# Fitting a minibinder to a Roseobacteraceae glycosyltransferase

How can a small helical protein grip a surface where nonpolar side chains lie among charged ones? It must cover the greasy patches without stripping water from charges that it cannot satisfy. That is the problem posed by this site on a glycosyltransferase family 2 protein from Roseobacteraceae.

Target sequence: MTVPATDNTVSMNIVGAVRNGGSALKETIHRIEDLSKRVGQYSVIIATNDNTDDTDQTLSEYAKRCAEVQIIRLDGVISGISERVERITAARNSILETLEKNGRDNHLTLMLDLDGPNICLNPEAVLAAAKRSDVQWEAVFANSRPAYYDLYALRCRGWCEQDVWQAIHNARKPLFGRQKWRRNLLKTMIHDRQFHIPEDCQLIPVDSAFAGAGLYKTQALRGLRYKCRDEENRLVCEHVLFHQEMRTRGARLYIDPALMTIAPQEHLGEGSGAPFPPNLQNLSSGAT

Starting minibinder, 88 residues: MKIFKNANLTEKEFKKYKKLAKKARKEYKKDGSWEAYDELIAFLMELGKKKTFTSKNLRNFAQLFVIARDFLNSDEDNLEDFLKDFLD

This is the structural model for those sequences.
């Protein structure tokens, strides 16, 4: 019988925010624990707030059994913030502040959504990404199944070049037939672009992505903070502005099709899961 | 009406899903083992690679991951109750 080898050259911060994570949190912690056994040095930092399910107990038990786990409690601190994306931004920034204070300088930081997408996180895929040396990268992001769902965080030439949710918000509403109109708008702006990306595709250069998981060189995160409002004070996905700042510092960002999350069902719709277009595969091949 | 068609599974594939889900819950509740659960997730991931989906059965297929998660952790041991609540 073989035991999975620990790679002493890999050091990793494993981090995420969660509110009311339920059973998805328990499953994701199991995946984090499997990954932790494979790396030479790690820390786990989880930010949480205002839970009404068993999330607090789950996190307390995890921290009791594992000294590398630190829980940031934001109860009552962010609950007054009305916009969900602003609350998430604050939680992610508390993690970055804690990383900088801890003095542990693990080479990689894995940011995970803890409420569903990572219930099948594969340690082998994470380690393969961590050890990738055939291309210079500062971050790689997840693919997802059964379809790539996360157009909110996505900026990629030829695929999603604009803020989809601002475009939907600004679309002219008809006087009649608003349900059908909205369904068609979501289909054309979102669902038709939620492709099935084969896991054996090459890395896809992006200006931003996430889809539930991002693996970063920790040094590329230094001094950065998430923002969710642009210069015109409009709400934007916090990953988009964060990755924009990384790119102004020279960061190279990719989707790694082998790094896989599970698409939340409510994000999928009519048109989701179309085959990944060959022309997008060709565009990605020109930029490594 | 057959639940497995709603998620674009054959009857054989759905039977395997149910078998693994029940085994996974039993193992997890007995001694905390994830082995059968990991096998179930790998099975679903492999099916997702092979199949072509309509929008409706794509959403139902994704729900199979959620059902497996919720059943694993539930005090209720009747998988069929979970399936009827989530697939349509």
């Amino acid at each position: 019988m073989t035991v999975p080898a620990t790679d002493n050259t890999v050091s990793m911060n494993i981090v995420g925010a969660v509110r009311n994570g339920g059973s998805a949190l328990k499953e994701t912690i199991h995946r984090i624990e499997d990954l932790s056994k494979r790396v030479g040095q790690y820390s786990v930092i989880i930010a949480t707030n205002d839970n009404t399910d068993d999330t607090d107990q789950t996190l307390s038990e995890y921290a009791k059994r594992c000294a590398e786990v630190q829980i940031i409690r934001l109860d009552g601190v962010i609950s007054g913030i009305s916009e969900r994306v602003e609350r998430i931004t604050a939680a992610r920034n508390s993690i970055l502040e804690t990383l900088e204070k801890n003095g542990r300088d693990n080479h990689l930081t894995l940011m995970l959504d803890l409420d569903g997408p990572n219930i099948c996180l594969n340690p082998e895929a994470v380690l393969a990404a961590a050890k990738r040396s055939d291309v210079q990268w500062e971050a790689v992001f997840a693919n997802s199944r059964p379809a790539y769902y996360d157009l909110y965080a996505l900026r990629c030439r030829g695929w999603c070049e604009q803020d989809v949710w601002q475009a939907i918000h600004n679309a002219r509403k008809p006087l009649f037939g608003r349900q059908k109109w909205r369904r068609n708008l979501l289909k054309t702006m979102i669902h038709d672009r939620q492709f099935h990306i084969p896991e054996d595709c090459q890395l896809i250069p992006v200006d931003s992505a996430f889809a539930g998981a991002g693996l970063y060189k920790t040094q590329a995160l230094r001094g950065l903070r998430y923002k969710c409002r642009d210069e015109e004070n409009r709400l934007v996905c916090e990953h988009v502005l964060f990755h924009q700042e990384m790119r102004t510092r020279g960061a190279r960002l990719y989707i790694d099709p082998a790094l896989m999350t599970i698409a939340p069902q409510e994000h999928l719709g009519e048109g989701s899961g179309a085959p990944f277009p060959p022309n997008l595969q060709n565009l990605s091949s020109g930029a490594t | 009406m057959k639940i497995f068609k709603n998620a674009n599974l054959t009857e054989k594939e759905f039977k395997k899903y149910k078998k693994l889900a029940k085994k996974a819950r039993k193992e997890y509740k007995k001694d905390g083992s994830w082995e059968a659960y990991d096998e179930l997730i790998a099975f679903l991931m492999e099916l997702g690679k092979k199949k072509t989906f309509t929008s409706k059965n794509l959403r139902n297929f994704a729900q199979l991951f959620v059902i497996a998660r919720d059943f694993l952790n539930s005090d209720e041991d009747n998988l069929e109750d979970f399936l009827k609540d989530f697939l349509d």

All structures and binding effects described here are computed predictions, not measurements. Each round mutates the parent, meaning the best design so far.

## Round 1: R69Y

Problem. Does R69Y, in binder helix 4, undermine what the parent does well?

Solution. Yes, predicted binding suffers, and the parent stays. Arg69 hydrogen-bonds to target Ser23 and lies against Ser23, Ala24 and Glu27. The variant cannot be placed reliably on the target; perhaps a rigid ring fits poorly here.

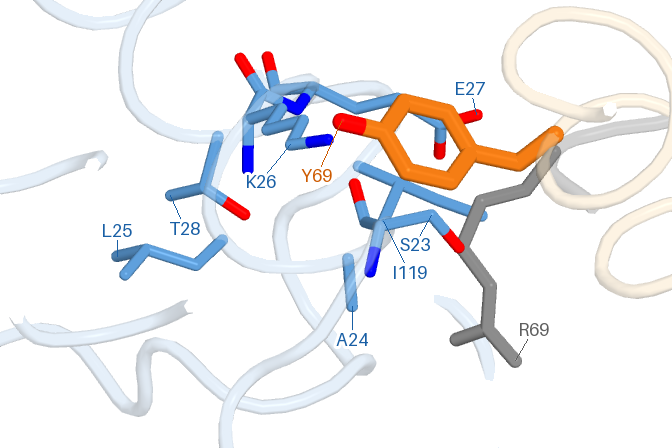
R69Y overlaid on the parent's pose, with the old side chain gray, the new one orange, and target residues including Ser23, Ala24 and Glu27 blue. Throughout, dashed lines are the polar contacts of just the one model drawn; the description keeps to bonds found in a majority of the models.

## Round 2: L58A and R69Y

Problem. Is combining L58A with R69Y, both in helix 4, deleterious to binding?

Solution. Yes, it is predicted to be, so neither is kept. Leu58 nestles against target Pro146, Leu268 and Ser272, which alanine probably cannot span. The variant's pose is uncertain, and since R69Y loses alone, the cost of L58A is unknown.

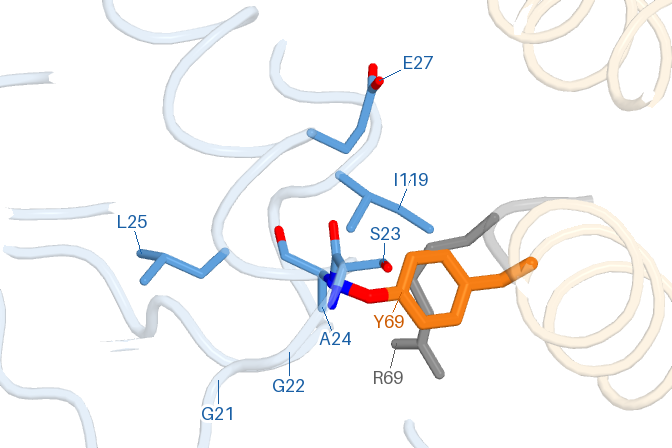
R69Y near target Ser23, Ala24, Glu27 and Ile119.

## Round 3: F61L and D70F

Problem. True or false: with F61L and D70F in helix 4, the variant binds less tightly than the parent.

Solution. True, according to the prediction, and both are dropped. Phe61 only grazes target Pro146, as Asp70 does target Ser23. Such light contacts, with no dependable pose for the variant, do not explain the loss.

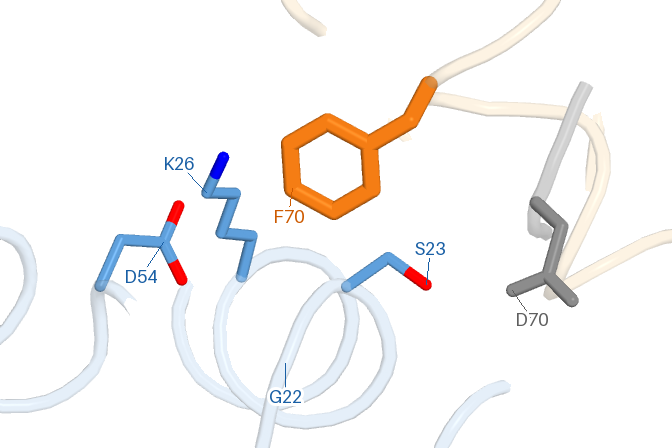
D70F overlaid on the parent's pose, near target Gly22, Ser23, Lys26 and Asp54.

## Round 4: L58S

Problem. Would the L58S variant outcompete the parent for the target?

Solution. No, it is expected to lose, and the parent stands. No convincing pose emerges, but this round isolates position 58. Small, polar serine probably cannot replace leucine's nonpolar cover over target Pro146 and Leu268.

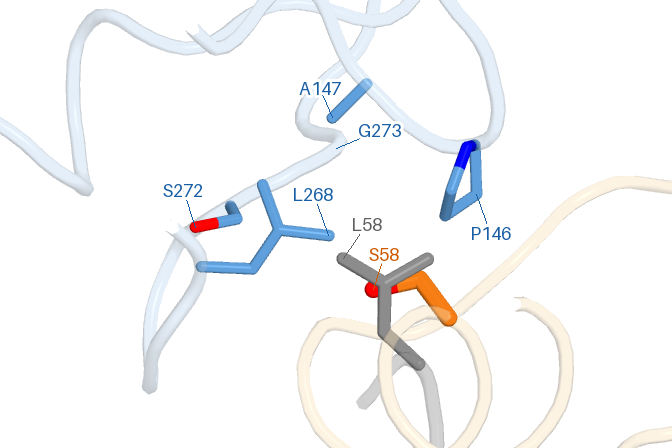
L58S near target Pro146, Leu268 and Ser272.

## Round 5: L58Q and N73D

Problem. Do L58Q and N73D, both in helix 4, strengthen the binder's hold?

Solution. No, computed binding gets weaker, and both are discarded. Glutamine brings a polar amide to Leu58's largely nonpolar site, while aspartate adds a charge where Asn73 touches target Ser23. Either could be costly, and the new contacts are unresolved.

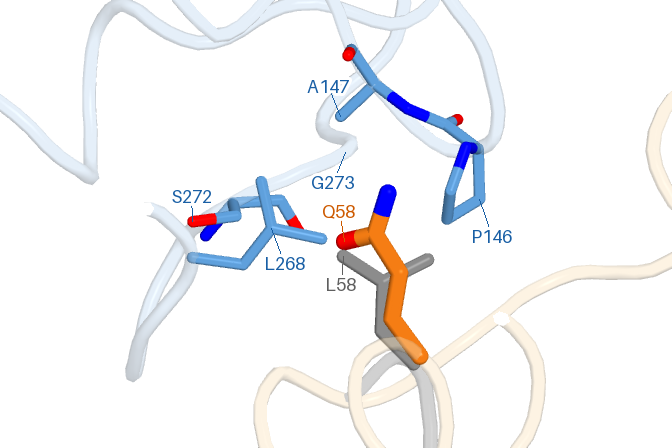
L58Q overlaid on the parent's pose, near target Pro146, Leu268 and Ser272.

## Round 6: R59F and A62I

Problem. Label the helix 4 pair R59F and A62I as gain, loss or neutral for binding.

Solution. A predicted loss, so the starting design remains the parent. Arg59 rests on target Leu268, and Ala62 on target Pro146. Nonpolar replacements might seem to suit those neighbors, but a ring or a branched chain may crowd them. Without a trustworthy pose, that remains a guess.

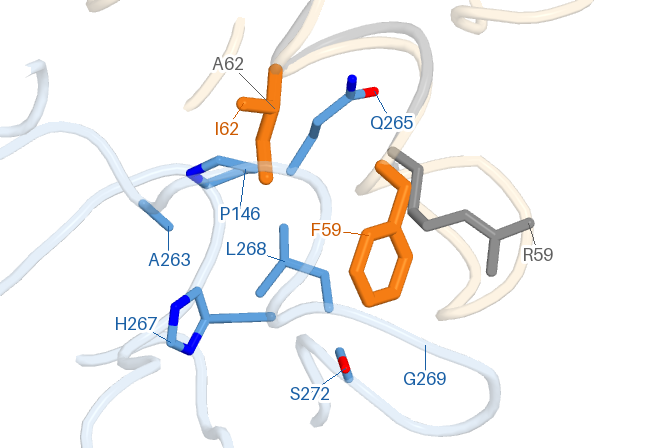
R59F and A62I overlaid on the parent's pose, near target Pro146, Gln265 and Leu268.

## Round 7: W34R and N73Y

Problem. Do W34R, in a loop, and N73Y undermine the parent's grip?

Solution. No, they are predicted to build on it, and this variant becomes the parent. Trp34 lies against target Glu27 and His30; Arg34 keeps the His30 contact and forms a salt bridge with Glu27, though it nears the target's positive Arg31. Where Asn73 touches only target Ser23, Tyr73 also reaches Lys26, Glu27 and His30, hydrogen-bonding to Glu27's side chain and backbone.

Elsewhere, binder Tyr28 gains a hydrogen bond to target His30, binder Tyr37 loses its bond to Glu27, and target Cys120 trades binder Met45 for Phe65. Either mutation could supply the benefit.

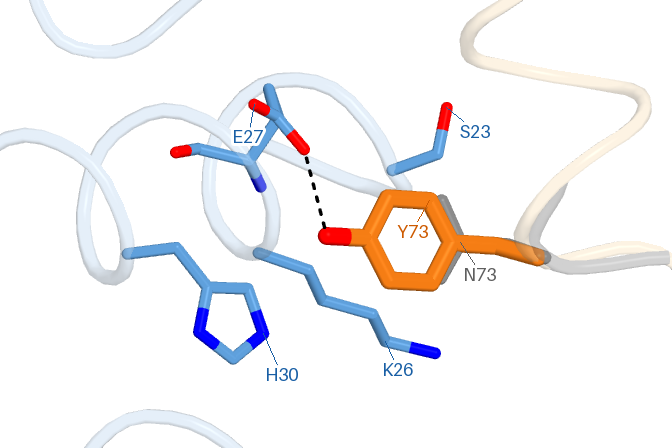
N73Y beside target Ser23, Lys26, Glu27 and His30.

## Round 8: Y73I

Problem. Is Y73I deleterious to binding?

Solution. Yes, severely so in the prediction, and Tyr73 stays. The variant has no reliable pose. Isoleucine lacks tyrosine's reach and hydroxyl, which suggests that nonpolar bulk alone does not suit the polar target helix around Glu27.

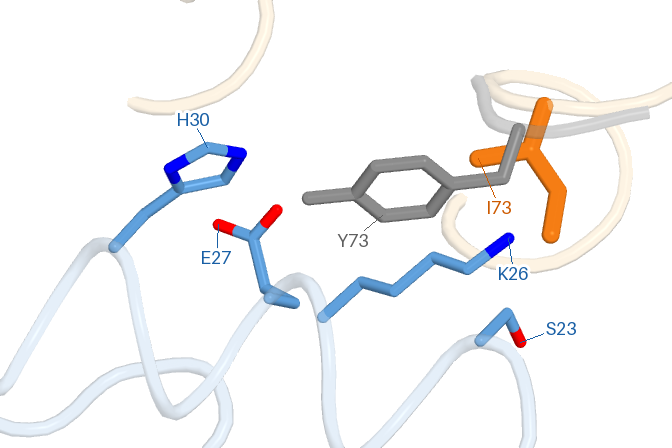
Y73I beside target Ser23, Lys26, Glu27 and His30.

## Round 9: K51M

Problem. True or false: the loop mutation K51M makes the binder hold less tightly than the parent.

Solution. False; modelled binding is far tighter, and K51M is carried forward. Neither Lys51 nor Met51 touches the target steadily. Nearby, binder Phe53 gains contact with target Pro146, so the loop may settle differently, but the contacts do not explain so large an effect.

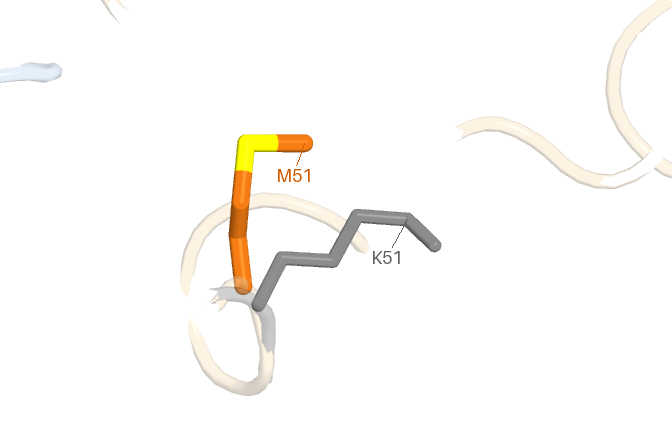
K51M, with no target residue close enough to be drawn.

## Round 10: Y73R

Problem. Would the Y73R variant outcompete the parent?

Solution. No, it is predicted to lose by a wide margin, and the parent stays. Arginine could in principle pair with target Glu27, yet no credible pose appears. Tyrosine's flat ring along the target helix, together with its hydrogen bond, probably matters more than a complementary charge.

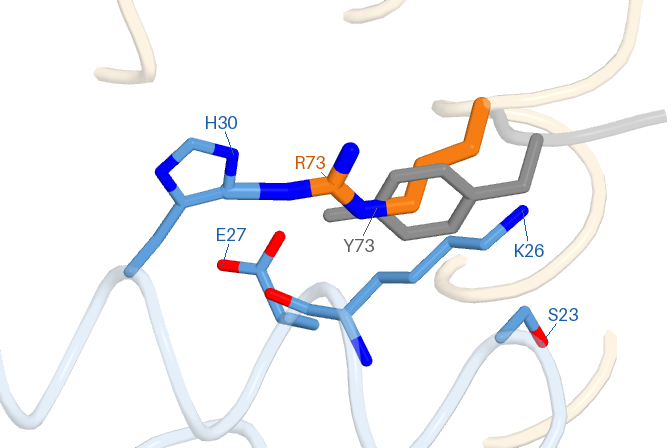
Y73R beside target Ser23, Lys26, Glu27 and His30.

## Round 11: Y37F

Problem. Does Y37F, in helix 3, strengthen the binder's hold?

Solution. Yes, predicted binding strengthens, and Phe37 joins the parent. Both rings lean on target Glu27. Tyr37's hydrogen bond to that residue disappeared in round 7, so removing the hydroxyl may avoid burying an unpaired polar group. The gain comes although binder Phe53 and Phe65 lose touch with target Pro146 and Cys120, respectively.

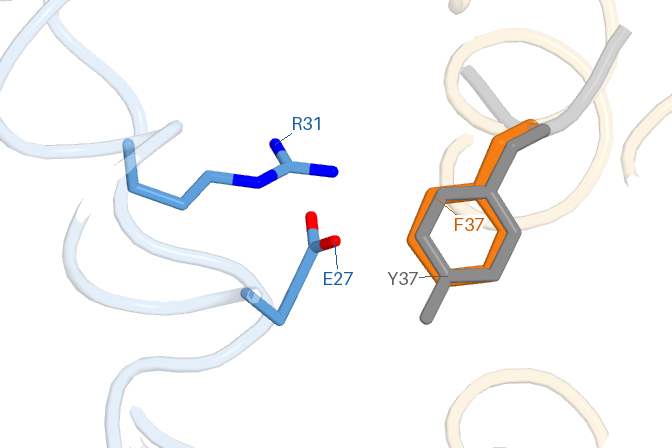
Y37F near target Glu27 and Arg31.

## Round 12: F65L

Problem. Is F65L, in helix 4, best labelled gain, loss or neutral?

Solution. A loss in computed binding, so Phe65 stays. Phenylalanine contacts target Ile262, while leucine contacts both Ile262 and Ile119. The contacts alone do not explain the result, though the broader ring may fill the space better.

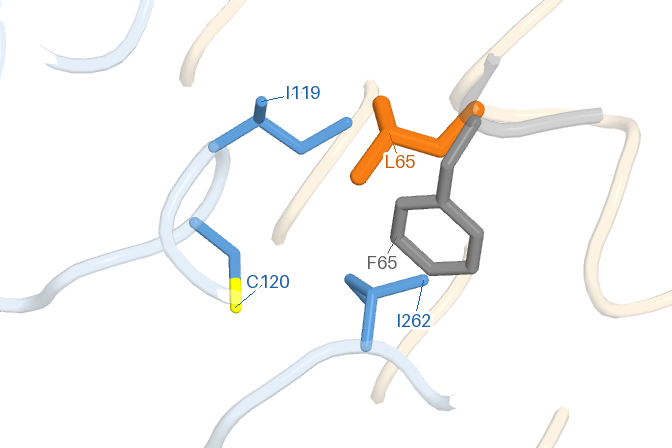
F65L near target Ile119, Cys120 and Ile262.

## Round 13: G48P and A62V

Problem. Do G48P in helix 3 and A62V in helix 4 undermine the parent's binding?

Solution. No, the variant is predicted to keep pace, and the parent is retained. Pro48 touches target Arg145 but gives up Gly48's backbone hydrogen bond to target His196. Val62 keeps target Pro146 and adds Gln265. Binder Phe53 regains Pro146, and binder Arg59 shifts from target Leu268 to Gln265. Gains and losses may cancel.

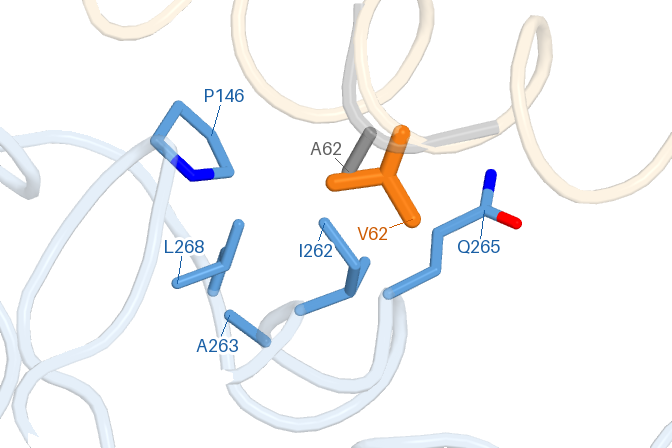
A62V near target Pro146, Gln265 and Leu268.

## Round 14: G48A and R69D

Problem. Are G48A and R69D together deleterious to binding?

Solution. No, the prediction finds them advantageous, and both are kept. Ala48 reaches target Arg145 while, unlike proline, preserving the backbone bond to His196. Asp69 still touches target Ser23 and Ile119, and exchanges arginine's hydrogen bond to Ser23 for one to the Ala24 backbone. A short carboxylate can suit an exposed backbone amide, though this one sits near the negative Glu27.

Binder Asp38 also escapes the like charge of target Asp34, while binder Asp70 loses a hydrogen bond to Ser23. Neither mutation is tested alone, so credit cannot be assigned.

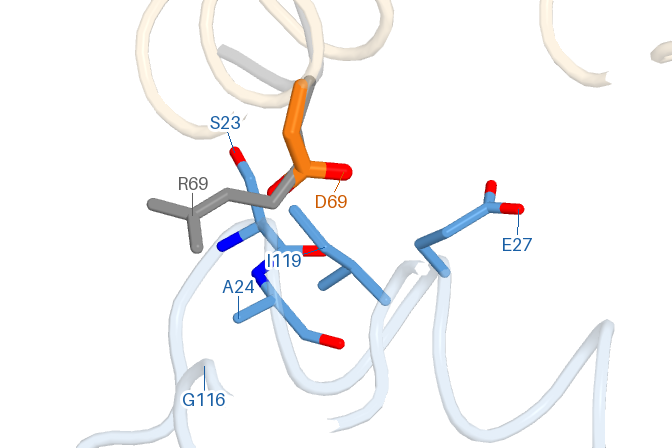
R69D near target Ser23, Ala24, Glu27 and Ile119.

## Round 15: A62V

Problem. True or false: with A62V alone, the variant binds less tightly than the parent.

Solution. True, as modelled, so Ala62 stays. Both side chains touch target Pro146 and Gln265. Binder Met45 even gains contact with target Ile262, and binder Gln63 a hydrogen bond to Gln265, leaving the loss unexplained by contacts. Branched valine may strain the helix or its fit, a cost possibly masked in round 13's different setting.

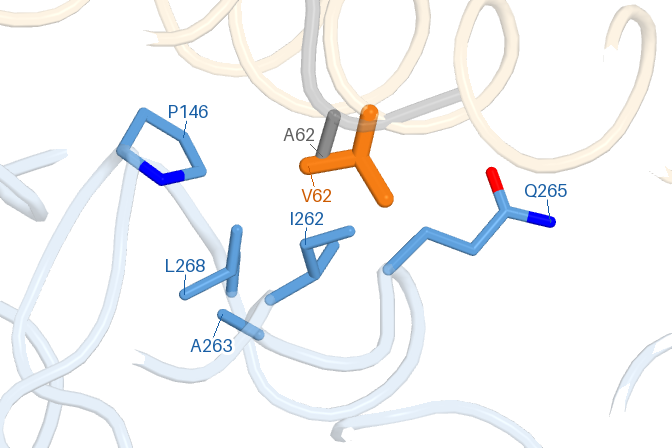
A62V near target Pro146, Ile262 and Gln265.

## The resulting design

The best design is that of round 14, carrying W34R, Y37F, G48A, K51M, R69D and N73Y. It is predicted to bind far better than the start, with a confidently modelled interface.

Final sequence: MKIFKNANLTEKEFKKYKKLAKKARKEYKKDGSREAFDELIAFLMELAKKMTFTSKNLRNFAQLFVIADDFLYSDEDNLEDFLKDFLD

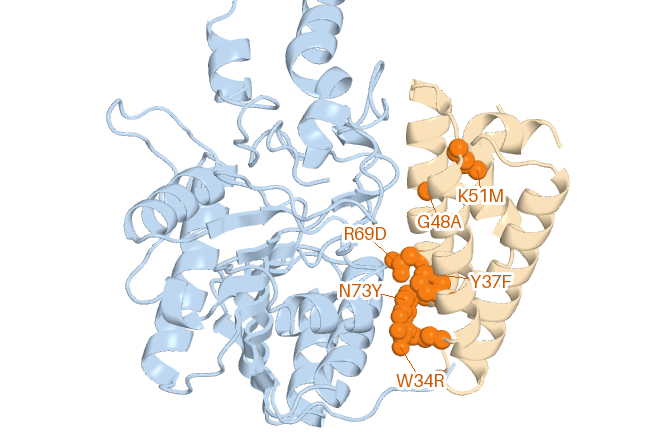
The final complex, with the target pale blue, the binder pale orange, and side chains that differ from the start as orange spheres.

## What this target wants

Along the target helix bearing Ser23, Glu27 and His30, the predictions favor binder rings: tyrosine at 73, which packs and hydrogen-bonds, and phenylalanine at 37. Binder Arg34, tested only alongside Tyr73, ends up forming salt bridges with target Glu27 and Asp34.

Over target Pro146, Ile262 and Leu268, they favor nonpolar side chains of matched size: leucine at binder position 58, alanine at 62 and phenylalanine at 65. Binder Ile41 and Met45 cover target Cys120, and binder Asp38 and Lys49 pair with target Arg31 and Glu199, though these positions go untested. Binder Ala48 and Asp69 are favored as a pair, and Met51 seems to help indirectly.

The predictions disfavor isoleucine or arginine at 73 most strongly, along with serine at 58, leucine at 65, tyrosine at 69 and, on its own, valine at 62.